Researcher: The binder covers a mostly helical surface, with hydrophobic side chains flanked by charged ones, on a YlxR domain-containing protein from Actinomycetes.

The target sequence is: MSKPVRTCVGCRRKAEKSELVRLVWQQSVVVDPAQREPGRGAYLHPGPDCVALAVKRRALGRALRVTGVDPEVLTRRWAESGAGQLA

The starting minibinder is: PDEEEIKKFAEEVRKAKNKKEIKKFLRKLKKKYSKDDFEVIFIRLDHVLKKSGERDLAQDLLEVFAEVMKEQ

Predicted complex (target, then binder):
Amino acid sequence: MSKPVRTCVGCRRKAEKSELVRLVWQQSVVVDPAQREPGRGAYLHPGPDCVALAVKRRALGRALRVTGVDPEVLTRRWAESGAGQLA
Amino acid sequence: PDEEEIKKFAEEVRKAKNKKEIKKFLRKLKKKYSKDDFEVIFIRLDHVLKKSGERDLAQDLLEVFAEVMKEQ
């Protein structure tokens, strides 16, 4: 079976879905480490670089098709989830 | 900010005696940098402290960051 591939919204490079951290919109941005939450997802490489790019480019709102993704909420939940340490 | 600046900021956080001193330092950064750059600084500081095993300090930083971001 082919392995599913997704595009990192930070660096815009493709990677296997299993290598990426999924984020979803549930009234706010939520980190979905099990990749099982319902809804449209966006994907980022773990570590600090790609989430930093996504903040600078405001890429997450576009990927999730919402307005007003709050970068503070994103960065706080990223830190809380430990996604920066999965690399 | 570049990697050398992040290292300097991490040392300032390490020197702080308590969360109140961390807060004073983060307020200075918030004034100096754009909102986006301030958030990027936090992301990189969190990574640096956790990679060096300073998990309690990283938790203090996170709590103070959240407080500073709520200020008008």

Modeller: The binder meets that surface with its third and fourth helices. All structures and changes in binding here are predictions, not measurements.

Researcher: What happens when the binder takes K51A and F65N?

Modeller: The pair is predicted to be advantageous and becomes the current lead. Position 51, in helix 3, only grazes target Gln85 either way. In helix 4, Phe65 rests against target Glu72, whereas Asn65 has no stable partner. Elsewhere, binder Glu39 trades a hydrogen bond to the target's Glu72 backbone for one to Thr75. Neither substitution can be credited alone.

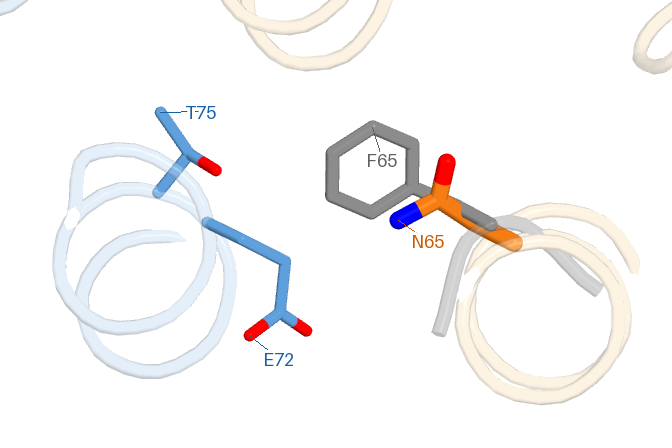
F65N, with the old side chain in gray, the new one in orange, and target Glu72 and Thr75 in blue. These views use one predicted model apiece and draw its polar contacts as dashes; the text follows the consensus of the predictions, so the two can differ.

Researcher: What about K35N with E39D, both in helix 3?

Modeller: A large predicted loss, with no reliable binding arrangement. In the current lead, Lys35 forms a salt bridge with target Asp70, and Glu39 reaches target Pro71, Glu72 and Thr75. Removing the charge or shortening the reach could be responsible.

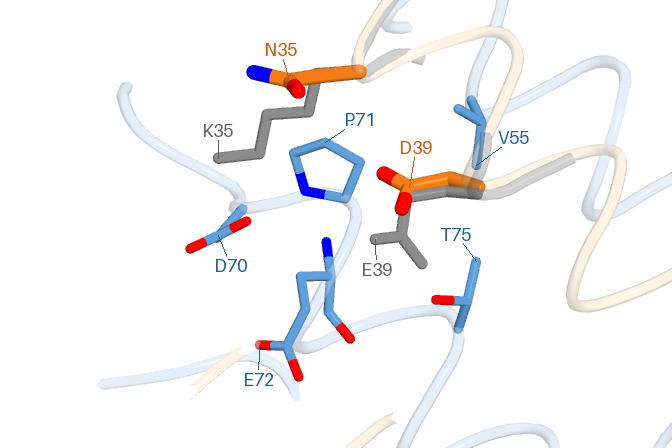
E39D and K35N overlaid on the earlier pose, near target Asp70, Pro71, Glu72 and Thr75.

Researcher: And F42E, in the same helix?

Modeller: It is predicted to be severely damaging, and the binder cannot be placed with confidence. Phe42 covers target Thr75 and Ala79, where burying a carboxylate is probably costly.

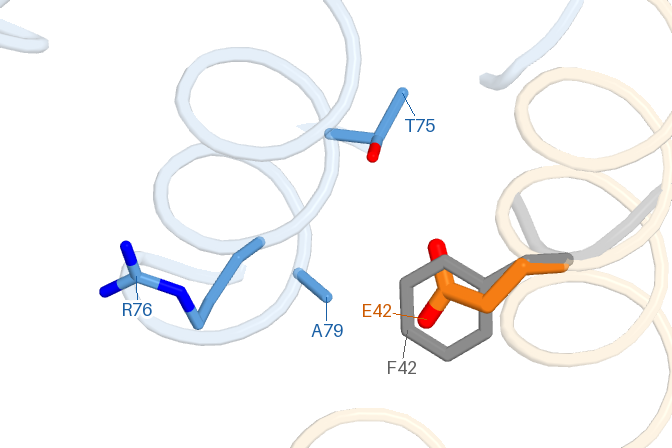
F42E superimposed on the earlier pose, beside target Thr75, Arg76 and Ala79.

Researcher: How does E39M fare?

Modeller: It comes out far ahead in the prediction and becomes the current lead. Met39 gives up the hydrogen bond to target Thr75 but keeps target Pro71 and Glu72 and adds Val55. Binder Ile43 also shifts from target Trp78 to Pro48. A flexible, nonpolar side chain plausibly suits this valine and proline patch better than an acid does.

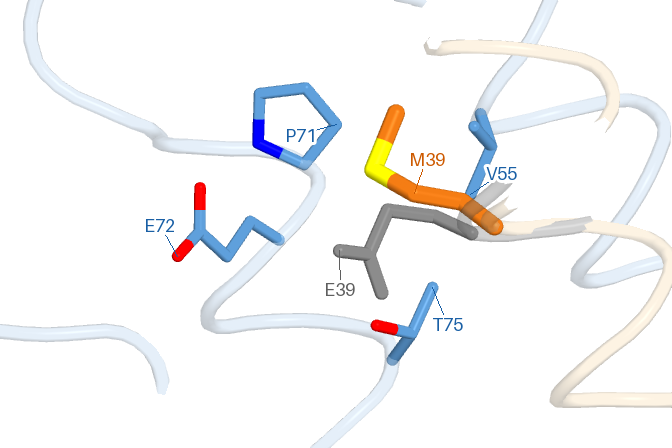
E39M among target Val55, Pro71, Glu72 and Thr75.

Researcher: What do H47W in helix 3 and M69A in helix 4 do?

Modeller: That mutant is far inferior by the score. Trp47 stays against target Pro48 but replaces histidine's hydrogen bond to target Gln85 with one to the Gly84 backbone. Ala69 still meets target Glu72, though with less side chain to offer. Either the added bulk or the trimming might explain it.

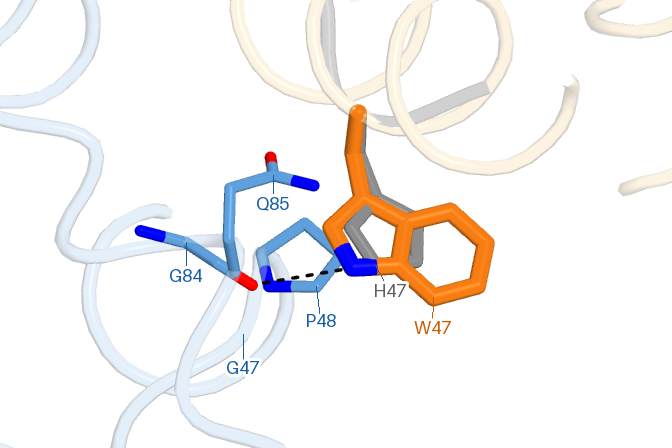
H47W beside target Pro48, Gly84 and Gln85.

Researcher: And A66S, in helix 4?

Modeller: It is predicted to be tolerated, with essentially no change, so the current lead stays. Both small residues merely brush target Arg76. Binder Met39 loses contact with target Val55, which suggests that this shift alone costs little.

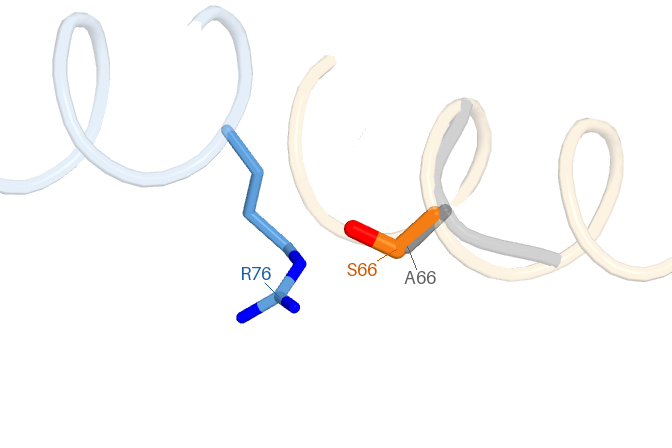
A66S next to target Arg76.

Researcher: What about M39K with A51K?

Modeller: The predicted effect is strongly negative, and no dependable complex emerges. Met39 lies against target Val55, Pro71 and Glu72, while Ala51 hardly reaches target Gln85. A charge at the largely nonpolar site is the likelier cause, though the two substitutions are not separated.

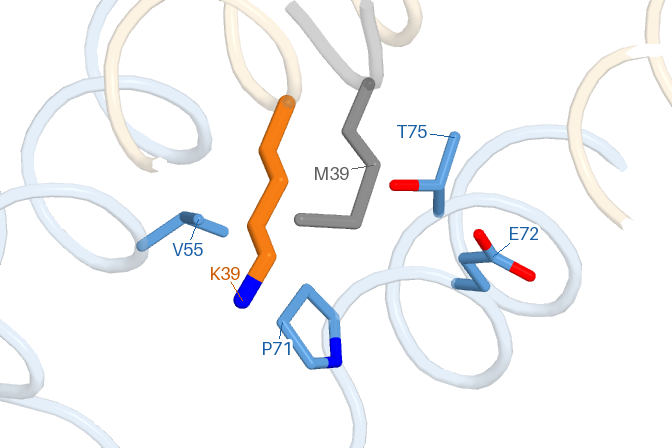
M39K with target Val55, Pro71, Glu72 and Thr75.

Researcher: How do D36K and V40E, early in helix 3, compare?

Modeller: They come out far behind in the prediction. Asp36 pairs with target Arg58, whereas Lys36 puts two positive charges together. Glu40 keeps valine's contact with target Ala52 but not Lys56, and binder Asp37 loses its salt bridge to that lysine. Disrupted charge pairing probably contributes.

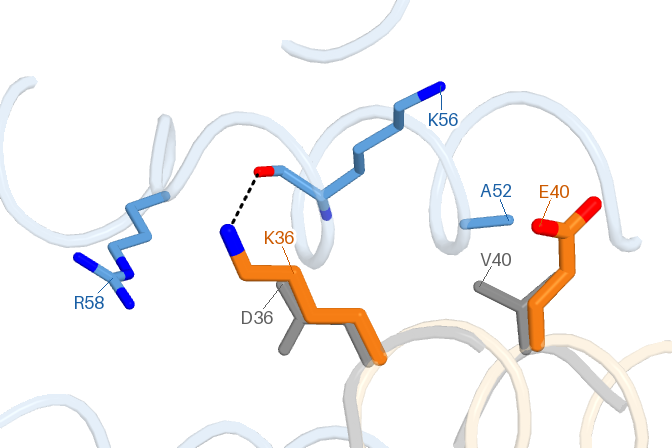
V40E and D36K facing target Ala52, Lys56 and Arg58.

Researcher: And K50L, toward the other end of that helix?

Modeller: A large predicted loss. Leu50 still touches target Gln85 but cannot make lysine's hydrogen bond to the target's Ala79 backbone. Binder His47 also switches its hydrogen bond from target Gln85 to the Gly84 backbone. Position 50 seems to benefit from a long donor.

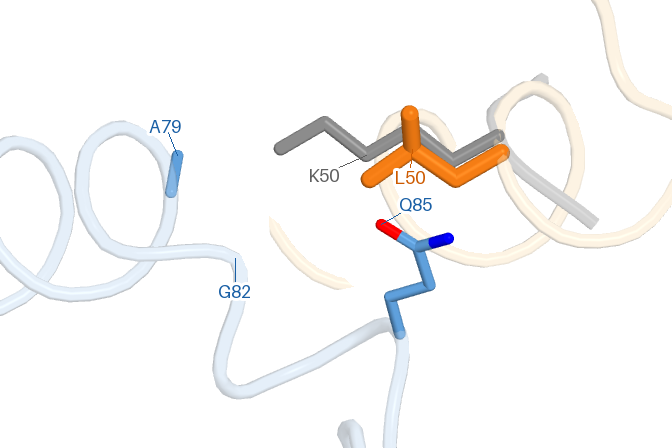
K50L near target Ala79, Gly82 and Gln85.

Researcher: What follows from I43N with L62D?

Modeller: They are predicted to be highly damaging, leaving the binder's placement uncertain. Ile43, in helix 3, nestles among target Pro48, Val51 and Thr75, and Leu62, in helix 4, lies along target Arg76 and Glu80. Short polar replacements presumably sacrifice that packing, in unknown shares.

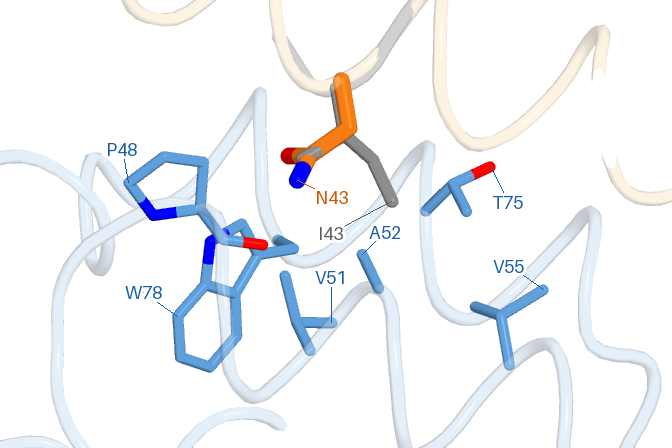
I43N laid over the earlier pose, with target Pro48, Val51, Thr75 and Trp78.

Researcher: And L62N alone?

Modeller: It is far inferior by the score. Leucine's packing against target Arg76 and Glu80 gives way to glancing contact with Arg76 and Ala79. Charged residues have nonpolar stems, which leucine probably covers better than asparagine.

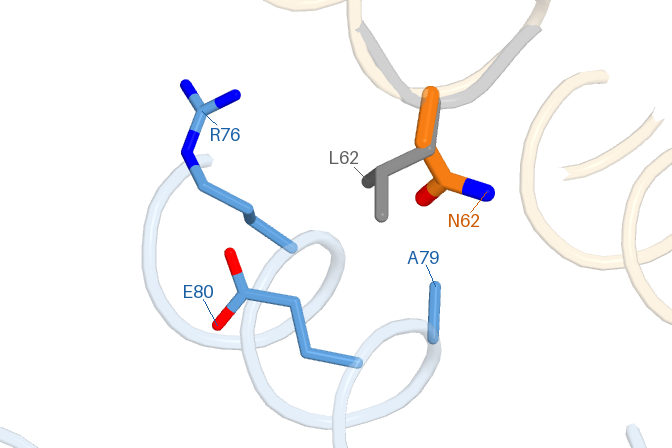
L62N opposite target Arg76, Ala79 and Glu80.

Researcher: What about D46E, in helix 3, together with A66I?

Modeller: The predicted effect is strongly negative. Either acid at 46 touches target Ala79. Ile66 now presses against target Arg76, while binder Leu62 loses target Glu80. Crowding is possible, but the contacts do not clearly explain so large a drop.

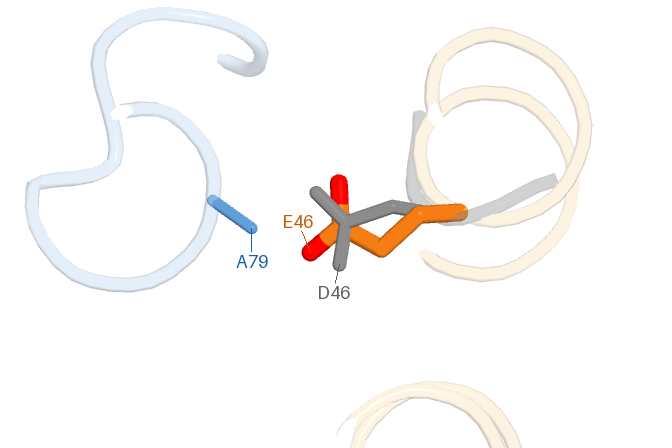
D46E beside target Ala79.

Researcher: How does D46M do?

Modeller: It comes out behind in the prediction. Met46 keeps the contact with target Ala79, and binder His47 and Lys50 gain hydrogen bonds to the target backbone, but binder Phe42 loses target Thr75. The longer side chain may disturb neighboring packing.

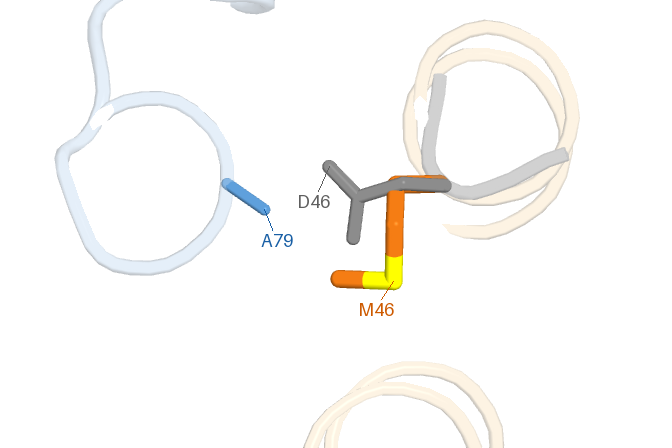
D46M alongside target Ala79.

Researcher: And D37E with M39K?

Modeller: A large predicted loss. The binder docks differently: Glu37 sits by target Ser18, close to the like charges of Glu16 and Glu19, and Lys39 meets target Pro46 and Leu86. The salt bridge to target Lys56 and methionine's packing are gone, suggesting that the pair fits the original site poorly.

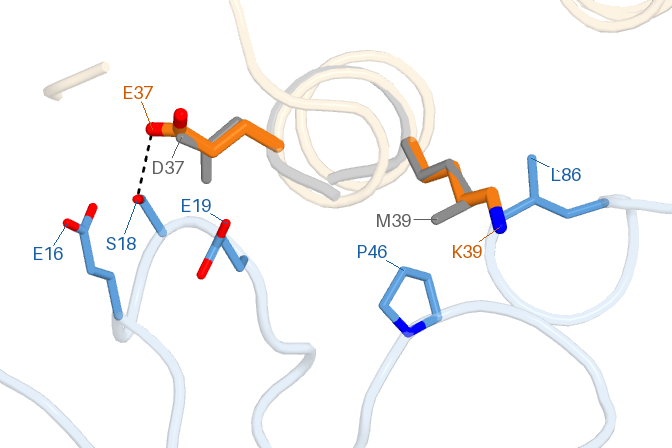
M39K and D37E, with the old binder overlaid on the new pose, near target Glu16, Ser18, Glu19, Pro46 and Leu86.

Researcher: What does N65F, restoring the starting residue, do?

Modeller: It brings a predicted gain and becomes the current lead. Asn65 has no lasting contact, whereas Phe65 now lies against target Thr75 and Arg76 rather than its original Glu72. Binder Leu62 also picks up target Ala79. The earlier F65N may have been a passenger alongside K51A, or the ring may fit better with Met39 present.

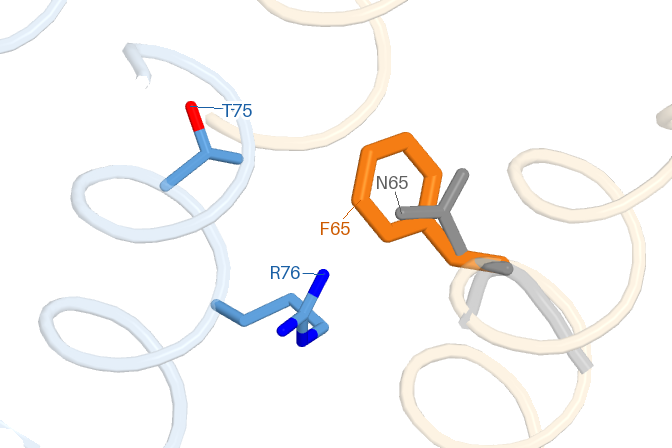
N65F against target Thr75 and Arg76.

Researcher: And R44K, in helix 3?

Modeller: It comes out about level in the prediction, and the current lead keeps arginine. Arg44 forms a salt bridge with target Asp49, while Lys44 only skims target Pro48 and Asp49. That bridge appears dispensable, at least while the positive charge remains.

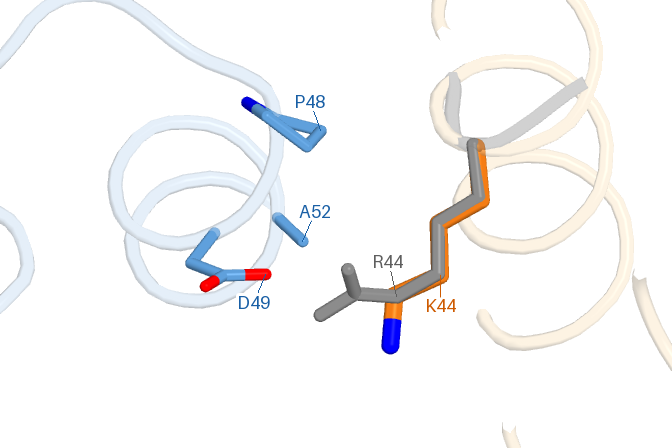
R44K near target Pro48, Asp49 and Ala52.

Researcher: What about D46W?

Modeller: It is inferior by the score. Trp46 touches target Gly82 as well as Ala79, and binder His47 gains contacts with target Gly47 and Trp78. However, binder Lys50 loses its hydrogen bond to the target's Ala79 backbone, which may outweigh the additions.

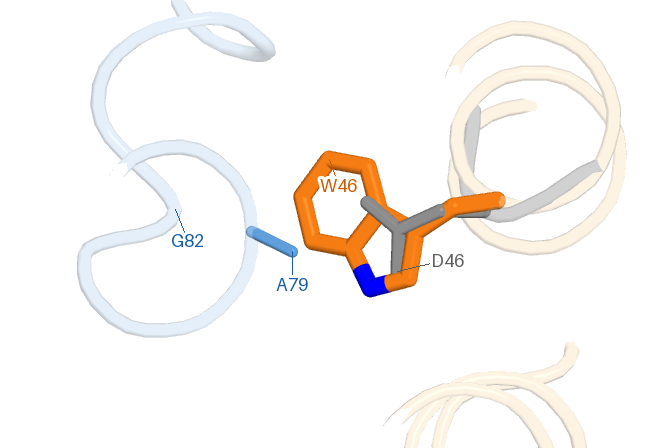
D46W beside target Ala79 and Gly82.

Researcher: Which design is best overall?

Modeller: The one carrying E39M and K51A, with Phe65 restored. It is far superior to the start by the score, and its interface is predicted with confidence.

Its sequence is: PDEEEIKKFAEEVRKAKNKKEIKKFLRKLKKKYSKDDFMVIFIRLDHVLKASGERDLAQDLLEVFAEVMKEQ

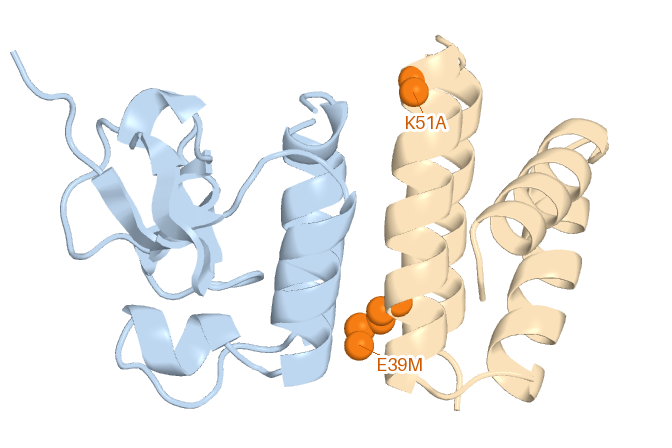
The final complex, with the target in pale blue, the binder in pale orange, and the E39M and K51A side chains as orange spheres.

Researcher: So what does this target want from a binder?

Modeller: The predictions favor a nonpolar center. On binder helix 3, that means methionine at 39 against target Val55 and Pro71, phenylalanine at 42 over target Thr75 and Ala79, and probably Val40 and Ile43, which change only in paired substitutions. On helix 4, Leu62 and Phe65 cover the surface around target Arg76.

At the edges, they favor keeping binder Asp36 and Asp37 opposite target Arg58 and Lys56, binder His47 against target Pro48, and a donor such as binder Lys50 for the target's Ala79 backbone. Binder position 44 accepts arginine or lysine, and 66 accepts alanine or serine.

They disfavor charged or short polar residues in the center, a positive charge facing target Arg58, and bulkier replacements for binder Asp46, even ones that add contacts.